Changing a minibinder against a bacterial PH domain protein

The target, a bacterial PH domain protein from Kurthia: MDIYAQEALYKTLLPHEKIEYSLNGLHADEKMNRLFKCSTLVAATTEHIYLCMTDDESYQIRSISYEQIEAIYQRNRVLSGREIIILTKNKRYSISHIEEANLHHFMQFVQSAWKKKSAYRLFQEQESEETGA

The starting minibinder, 66 residues long: NPPLGTEEEVIAVRSKLQDVLVNPGDVKDAAGEIASLIDSLIAAKALSEKAKARFRKLKKRILNDN

This is the structural model for those sequences.
Amino acid sequence: MDIYAQEALYKTLLPHEKIEYSLNGLHADEKMNRLFKCSTLVAATTEHIYLCMTDDESYQIRSISYEQIEAIYQRNRVLSGREIIILTKNKRYSISHIEEANLHHFMQFVQSAWKKKSAYRLFQEQESEETGA
Amino acid sequence: NPPLGTEEEVIAVRSKLQDVLVNPGDVKDAAGEIASLIDSLIAAKALSEKAKARFRKLKKRILNDN
């Protein structure tokens, strides 16, 4: 990871948050309105998955908390290779061409963090009227 | 099969769903298992209708993705 992208990602982390595992892949940056997928570092902490998209020294970082995640799954496709799909309430993130040799360890860590943080208060209405939260 | 009636049962099924989504290769029929686990959550007595609606939406999103 180059020095500018590293500094940008570090500034985005919460206090005491550490990157535990990371992968490289490709992701289309809708905000940059590009026809091509950008090189993307996918970084996992105990609180978030970060997507750090870079192109010609420009970058964009997206932060996804595990509480926002409805589903994380992986698949293999002929044209896109290994893919990780992250579904939130209103958005779908696809990271393709995953080349990281430690994909298994990355997914195990993310699975564990997702389980811990997505203990949605399934039985409580955390955003509901009654409690006011 | 009776609907899931306790919070513990719901947590266990949701945890299994998360496992199969992340590691589908560990299960013989991942697509079928995912659908079955979500259906159990939709039918669960221990979940609010709001929570069930979220799982109905999730089922559609996952099926449409494939």

The site has a helical side and a strand side. The binder's first helix lies along target helix residues from Met107 to Phe123, while its third helix crosses strands carrying Glu70, Tyr73, Arg75, Leu87 and Arg92. Below, residues numbered up to 66 are the binder's, and those from 70 upward are the target's. The structures are computed, and each shift in binding reflects a model's judgment of the interface, not a measurement. Each candidate makes one change to the baseline, the best design so far.

1. What does Arg14→Tyr do in the binder's first helix? It is expected to enhance affinity, and it becomes the baseline. Arginine hydrogen-bonds to the backbone of target Ser118 and rests against Leu122. Tyrosine gives up that bond and lies against both residues, which suggests that a neutral ring suits this patch better than a flexible, charged chain.

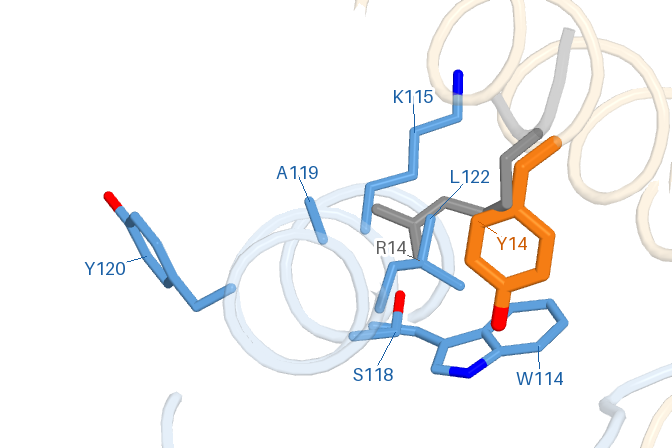
Arg14→Tyr, with the old side chain in gray, the new one in orange and target residues, including Ser118 and Leu122, in blue. Here and below, any dashes link polar atoms that lie close in one sampled model; the text goes by what most predictions agree on, which may be fewer bonds.

2. How does Gln18→Phe fare, one turn along? Predicted affinity falls sharply, so Gln18 stays. Glutamine touches target Trp114 and Lys115 and hydrogen-bonds to Ser118. Phenylalanine meets Ile72, Gln111 and Trp114 but cannot make that bond, and binder Val22 loses contact with Trp114. The ring may crowd this spot, and a new salt bridge from binder Arg61 to target Glu70 does not compensate.

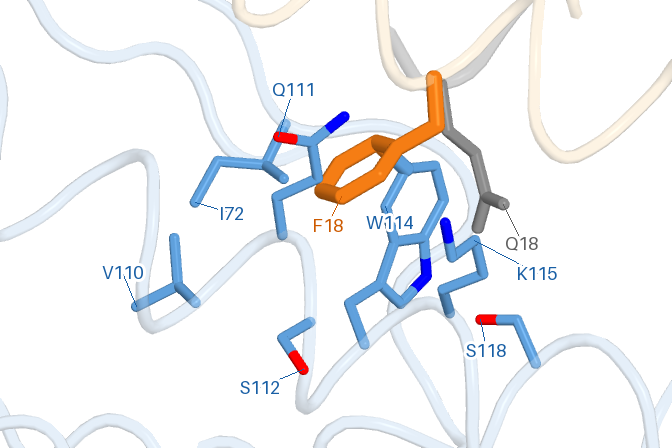
Gln18→Phe beside target Ile72, Gln111, Trp114, Lys115 and Ser118.

3. What comes of Ile62→Leu in the third helix? Affinity is expected to stay about the same, and the baseline stands. Isoleucine only grazes target Ala71, Tyr73 and Leu87, whereas leucine settles against Tyr73. Binder Ser48 also gains a hydrogen bond to target Glu125, but these additions bring no clear benefit.

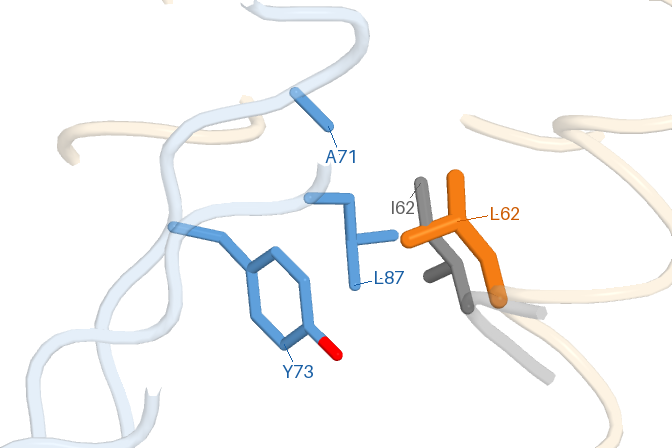
Ile62→Leu with target Ala71, Tyr73 and Leu87.

4. What happens with Val22→Lys, near the end of the first helix? This change is expected to reduce affinity and is dropped. Valine nestles against target Met107, Gln111 and Trp114 while its backbone bonds to Gln74. Lysine keeps only Met107 and Gln111, and binder Asp19 and Asn23 lose their hydrogen bonds to Gln111. A long, charged chain seems a poor match for this largely nonpolar spot.

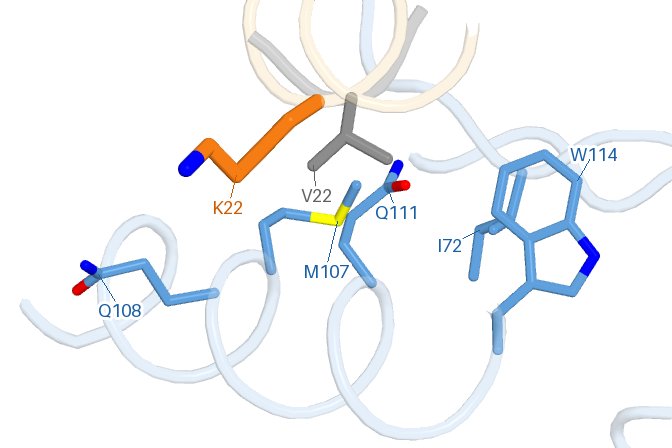
Val22→Lys among target Met107, Gln111 and Trp114.

5. And Leu21→Tyr, next door? The candidate is expected to reduce affinity greatly, so leucine remains. Leucine leans on target Tyr73 and shares a backbone-to-backbone hydrogen bond with Gln74. Tyrosine spreads over Ala71, Ile72, Tyr73 and Trp114, but that bond disappears, as do those from binder Asn23 to target Gln111 and from binder Asp65 to target Arg77. The larger ring may push the chains out of alignment.

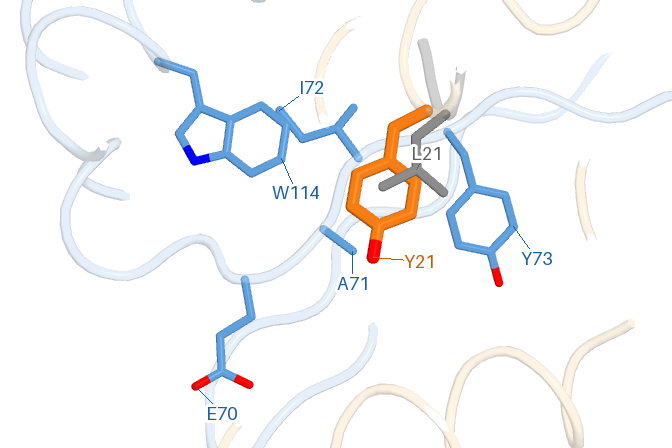
Leu21→Tyr next to target Ala71, Ile72, Tyr73 and Trp114.

6. What does the charge reversal Glu7→Lys do, early in the first helix? It is expected to enhance affinity, and it joins Tyr14 in the baseline. Both side chains lie against target Phe123, but glutamate also sits near the negative Glu127, so lysine probably relieves a repulsion. Farther off, binder Leu21 gains contact with target Ala71, and binder Asp26 with target Arg75 and Asn76. Binder Asn23 and Pro24 release target Gln111 and Gln74, respectively.

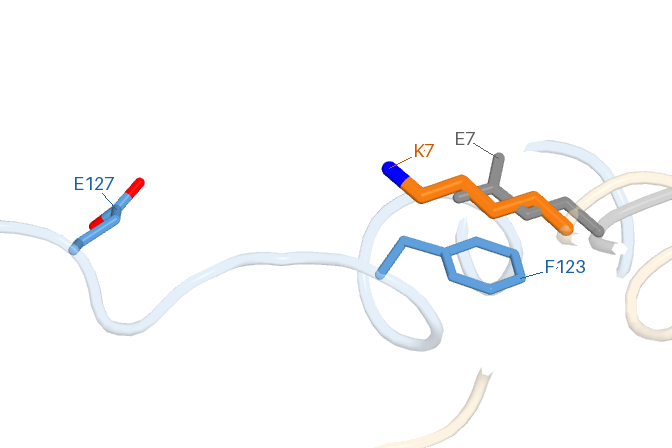
Glu7→Lys with target Phe123 and Glu127.

7. How does Asp65→Glu, a longer acid in the third helix, compare? It is expected to reduce affinity and is not kept. Glutamate preserves aspartate's hydrogen bonds to target Tyr73 and Arg75 and its salt bridges with Arg75 and Arg92. It even adds packing and a backbone bond to Arg77, so the local contacts do not explain the decline. The cost may lie elsewhere, as binder Leu21 leaves target Ala71 and binder Asp26 leaves target Arg75 and Asn76.

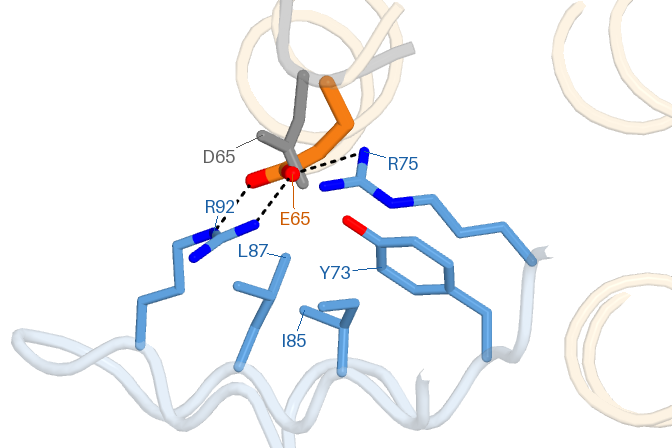
Asp65→Glu beside target Tyr73, Arg75 and Arg92.

8. What follows from Arg61→Glu, a turn earlier in that helix? A large reduction in affinity is expected, and arginine stays. Arginine rests on target Leu87 and hydrogen-bonds to the backbones of Thr88, Lys89 and Lys91, while glutamate retains only the Leu87 contact. Its negative charge may be unwelcome near those backbone oxygens and target Glu70. Binder Arg54 also ends up near the like-charged target Lys89.

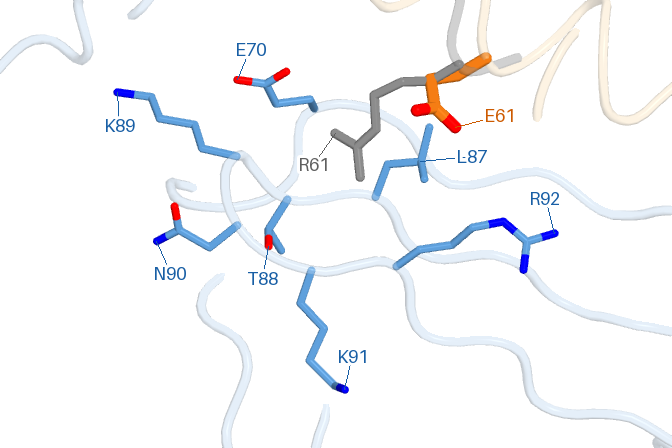
Arg61→Glu with target Glu70 and Leu87 through Arg92.

9. What about Gly25→Lys, in the loop after the first helix? Predicted affinity is essentially unchanged, and the baseline keeps glycine. Either residue bonds to target Arg82 through its own backbone, so the added side chain has no evident job. Binder Asn66 gains a hydrogen bond to target Arg77, while binder Val22 loses its bond to target Gln74.

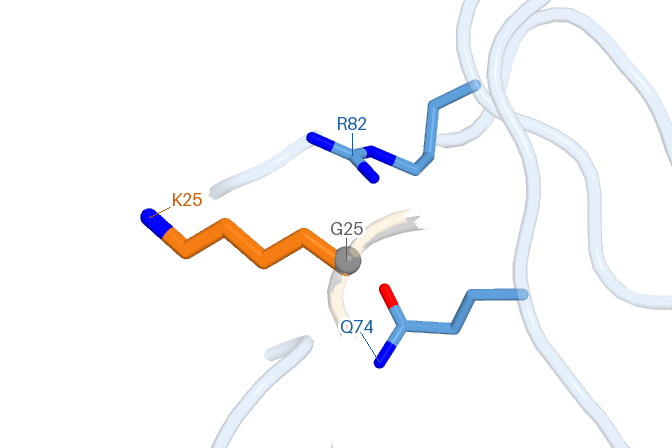
Gly25→Lys near target Gln74 and Arg82.

10. What does a larger ring, Tyr14→Trp, bring? Affinity is expected to hold about level, so tyrosine carries on. In this baseline tyrosine lies against target Leu122. Tryptophan keeps that contact, reaches Trp114 and hydrogen-bonds to Ser118. Either aromatic residue appears to serve, with no clear return on the extra contacts.

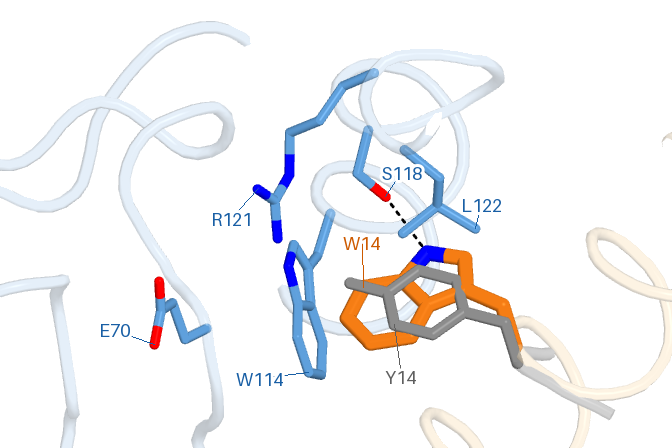
Tyr14→Trp alongside target Trp114, Ser118 and Leu122.

11. How does Asn66→Ile play out at the binder's tail? It leaves expected affinity much as it was and is not adopted. Asparagine hydrogen-bonds to target Tyr73 and Arg75, whereas isoleucine merely brushes Arg77. Binder Ile62 and Asp65 close in on Tyr73, and Asp65 on Arg75 too, which may offset the lost bonds.

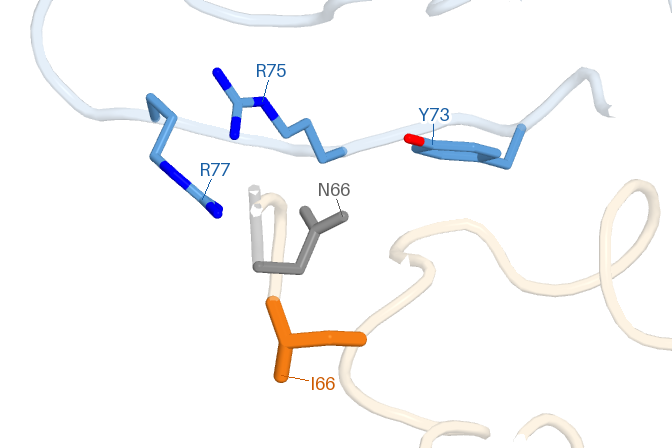
Asn66→Ile with target Tyr73, Arg75 and Arg77.

12. What happens with Val22→Gln, polar but uncharged? It is expected to reduce affinity, so valine is retained. Glutamine touches only target Gln111, giving up Met107, Trp114 and the backbone bond to Gln74. Together with the lysine result, this suggests that the position favors a compact, nonpolar side chain and that charge alone is not the problem.

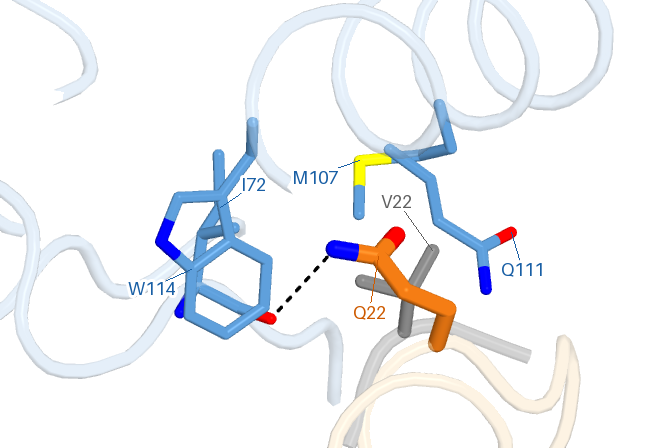
Val22→Gln among target Met107, Gln111 and Trp114.

13. Where does Arg61→Gln leave the design? Expected affinity is about the same, and the baseline holds. Glutamine scarcely reaches target Leu87 and makes none of arginine's bonds to the Thr88, Lys89 and Lys91 backbones, though binder Asn66 gains one to target Arg77. Arginine's bonds therefore look dispensable, and glutamate's penalty here more likely comes from its negative charge.

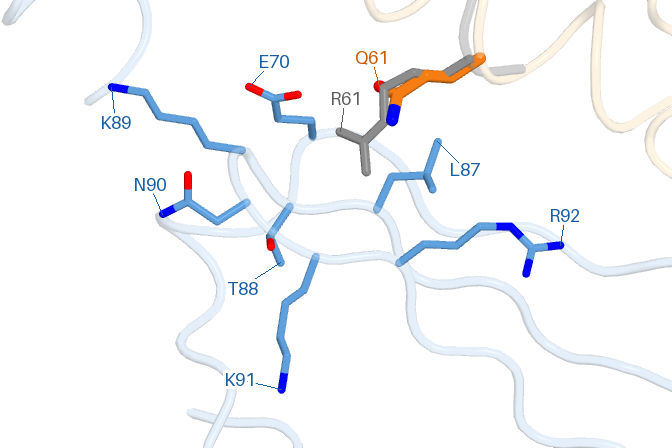
Arg61→Gln beside target Glu70, Leu87, Thr88, Lys89 and Lys91.

14. What is the effect of Asp26→Glu, in the loop before the second helix? The change is expected to reduce affinity and is set aside. Aspartate lies against target Arg75 and hydrogen-bonds to the Asn76 backbone, but glutamate finds no lasting partner. Neighboring binder Val27 also loses its contact with target Tyr73 and its backbone pairing with Gln74. The extra length seems to unsettle the loop's fit along the strand.

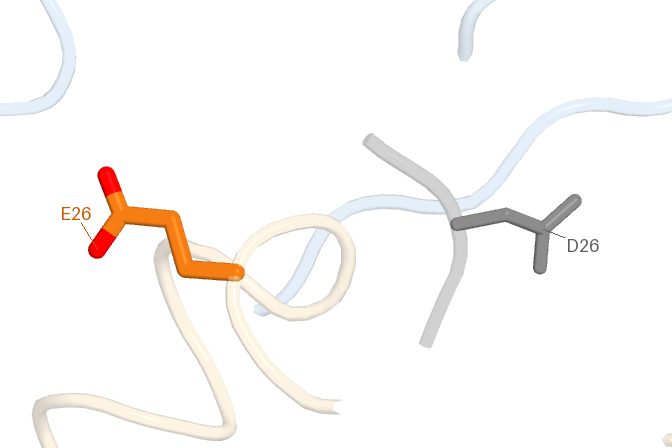
Asp26→Glu, with the old binder overlaid on the new pose and no target residue near enough to draw.

15. How does Ile62→Leu fare now that the baseline carries Lys7? This time it is expected to reduce affinity, and isoleucine stays. Leucine again turns a glancing touch into packing against target Tyr73. Here, however, binder Leu21 loses target Ala71, and binder Asp26 loses target Arg75 and Asn76. The earlier baseline lacks these contacts, which may explain why the same change now has a cost.

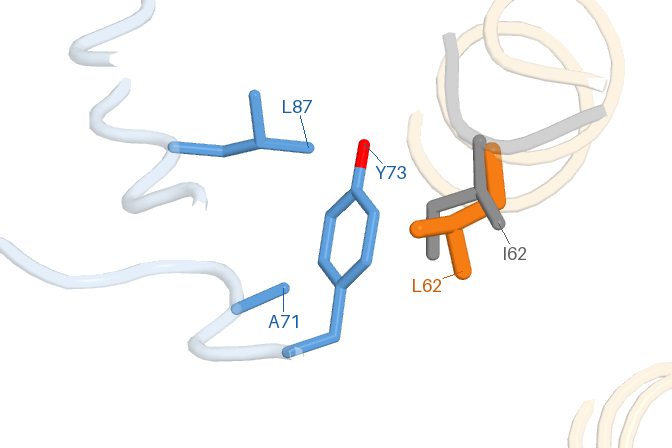
Ile62→Leu next to target Ala71, Tyr73 and Leu87.

16. What does Gln18→Asp do in the first helix? It is expected to reduce affinity steeply, and glutamine is kept. Aspartate still touches target Trp114 and Lys115, and its backbone bonds to Gln111, but the Ser118 hydrogen bond is gone and binder Val22 parts from Trp114. Phenylalanine shares both losses, which suggests that glutamine's reach and hydrogen bonding help organize this region.

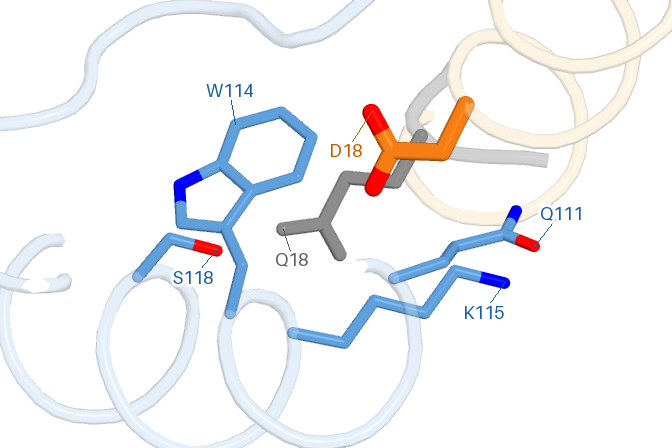
Gln18→Asp with target Gln111, Trp114, Lys115 and Ser118.

The best design overall combines Arg14→Tyr and Glu7→Lys: NPPLGTKEEVIAVYSKLQDVLVNPGDVKDAAGEIASLIDSLIAAKALSEKAKARFRKLKKRILNDN

Its interface is modelled with confidence, and its predicted affinity is far better than the starting design's.

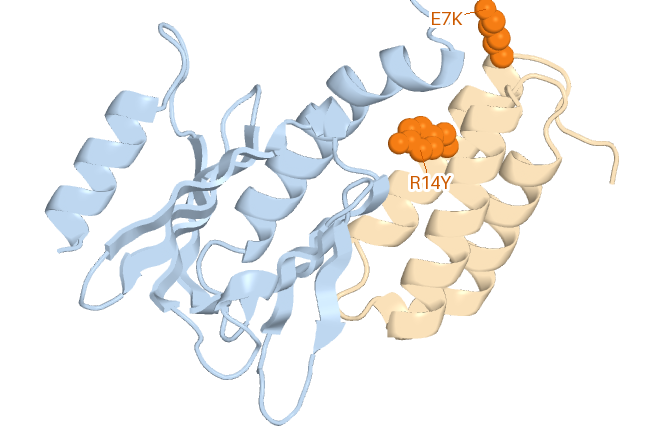
The whole final complex, with the target in pale blue, the binder in pale orange and the changed side chains, Lys7 and Tyr14, as orange spheres.

What, then, does this target want from a binder? On the helical side, the predictions favor an aromatic residue at binder position 14 against target Leu122, and lysine over glutamate at position 7, near target Phe123 and Glu127. They favor keeping Gln18 for its bond to target Ser118, and the compact, nonpolar Val22 against target Met107 and Trp114.

On the strand side, they favor binder Leu21 against target Tyr73, and the short acids Asp26 and Asp65 around target Arg75. Position 61 accepts arginine or glutamine, while positions 25 and 66 tolerate the changes tried. The predictions argue against rings at 18 and 21, aspartate at 18, long polar chains at 22, glutamate at 26, 61 or 65, and leucine at 62 in the final design. Extra contacts at one position often bring no predicted gain, especially when contacts elsewhere give way.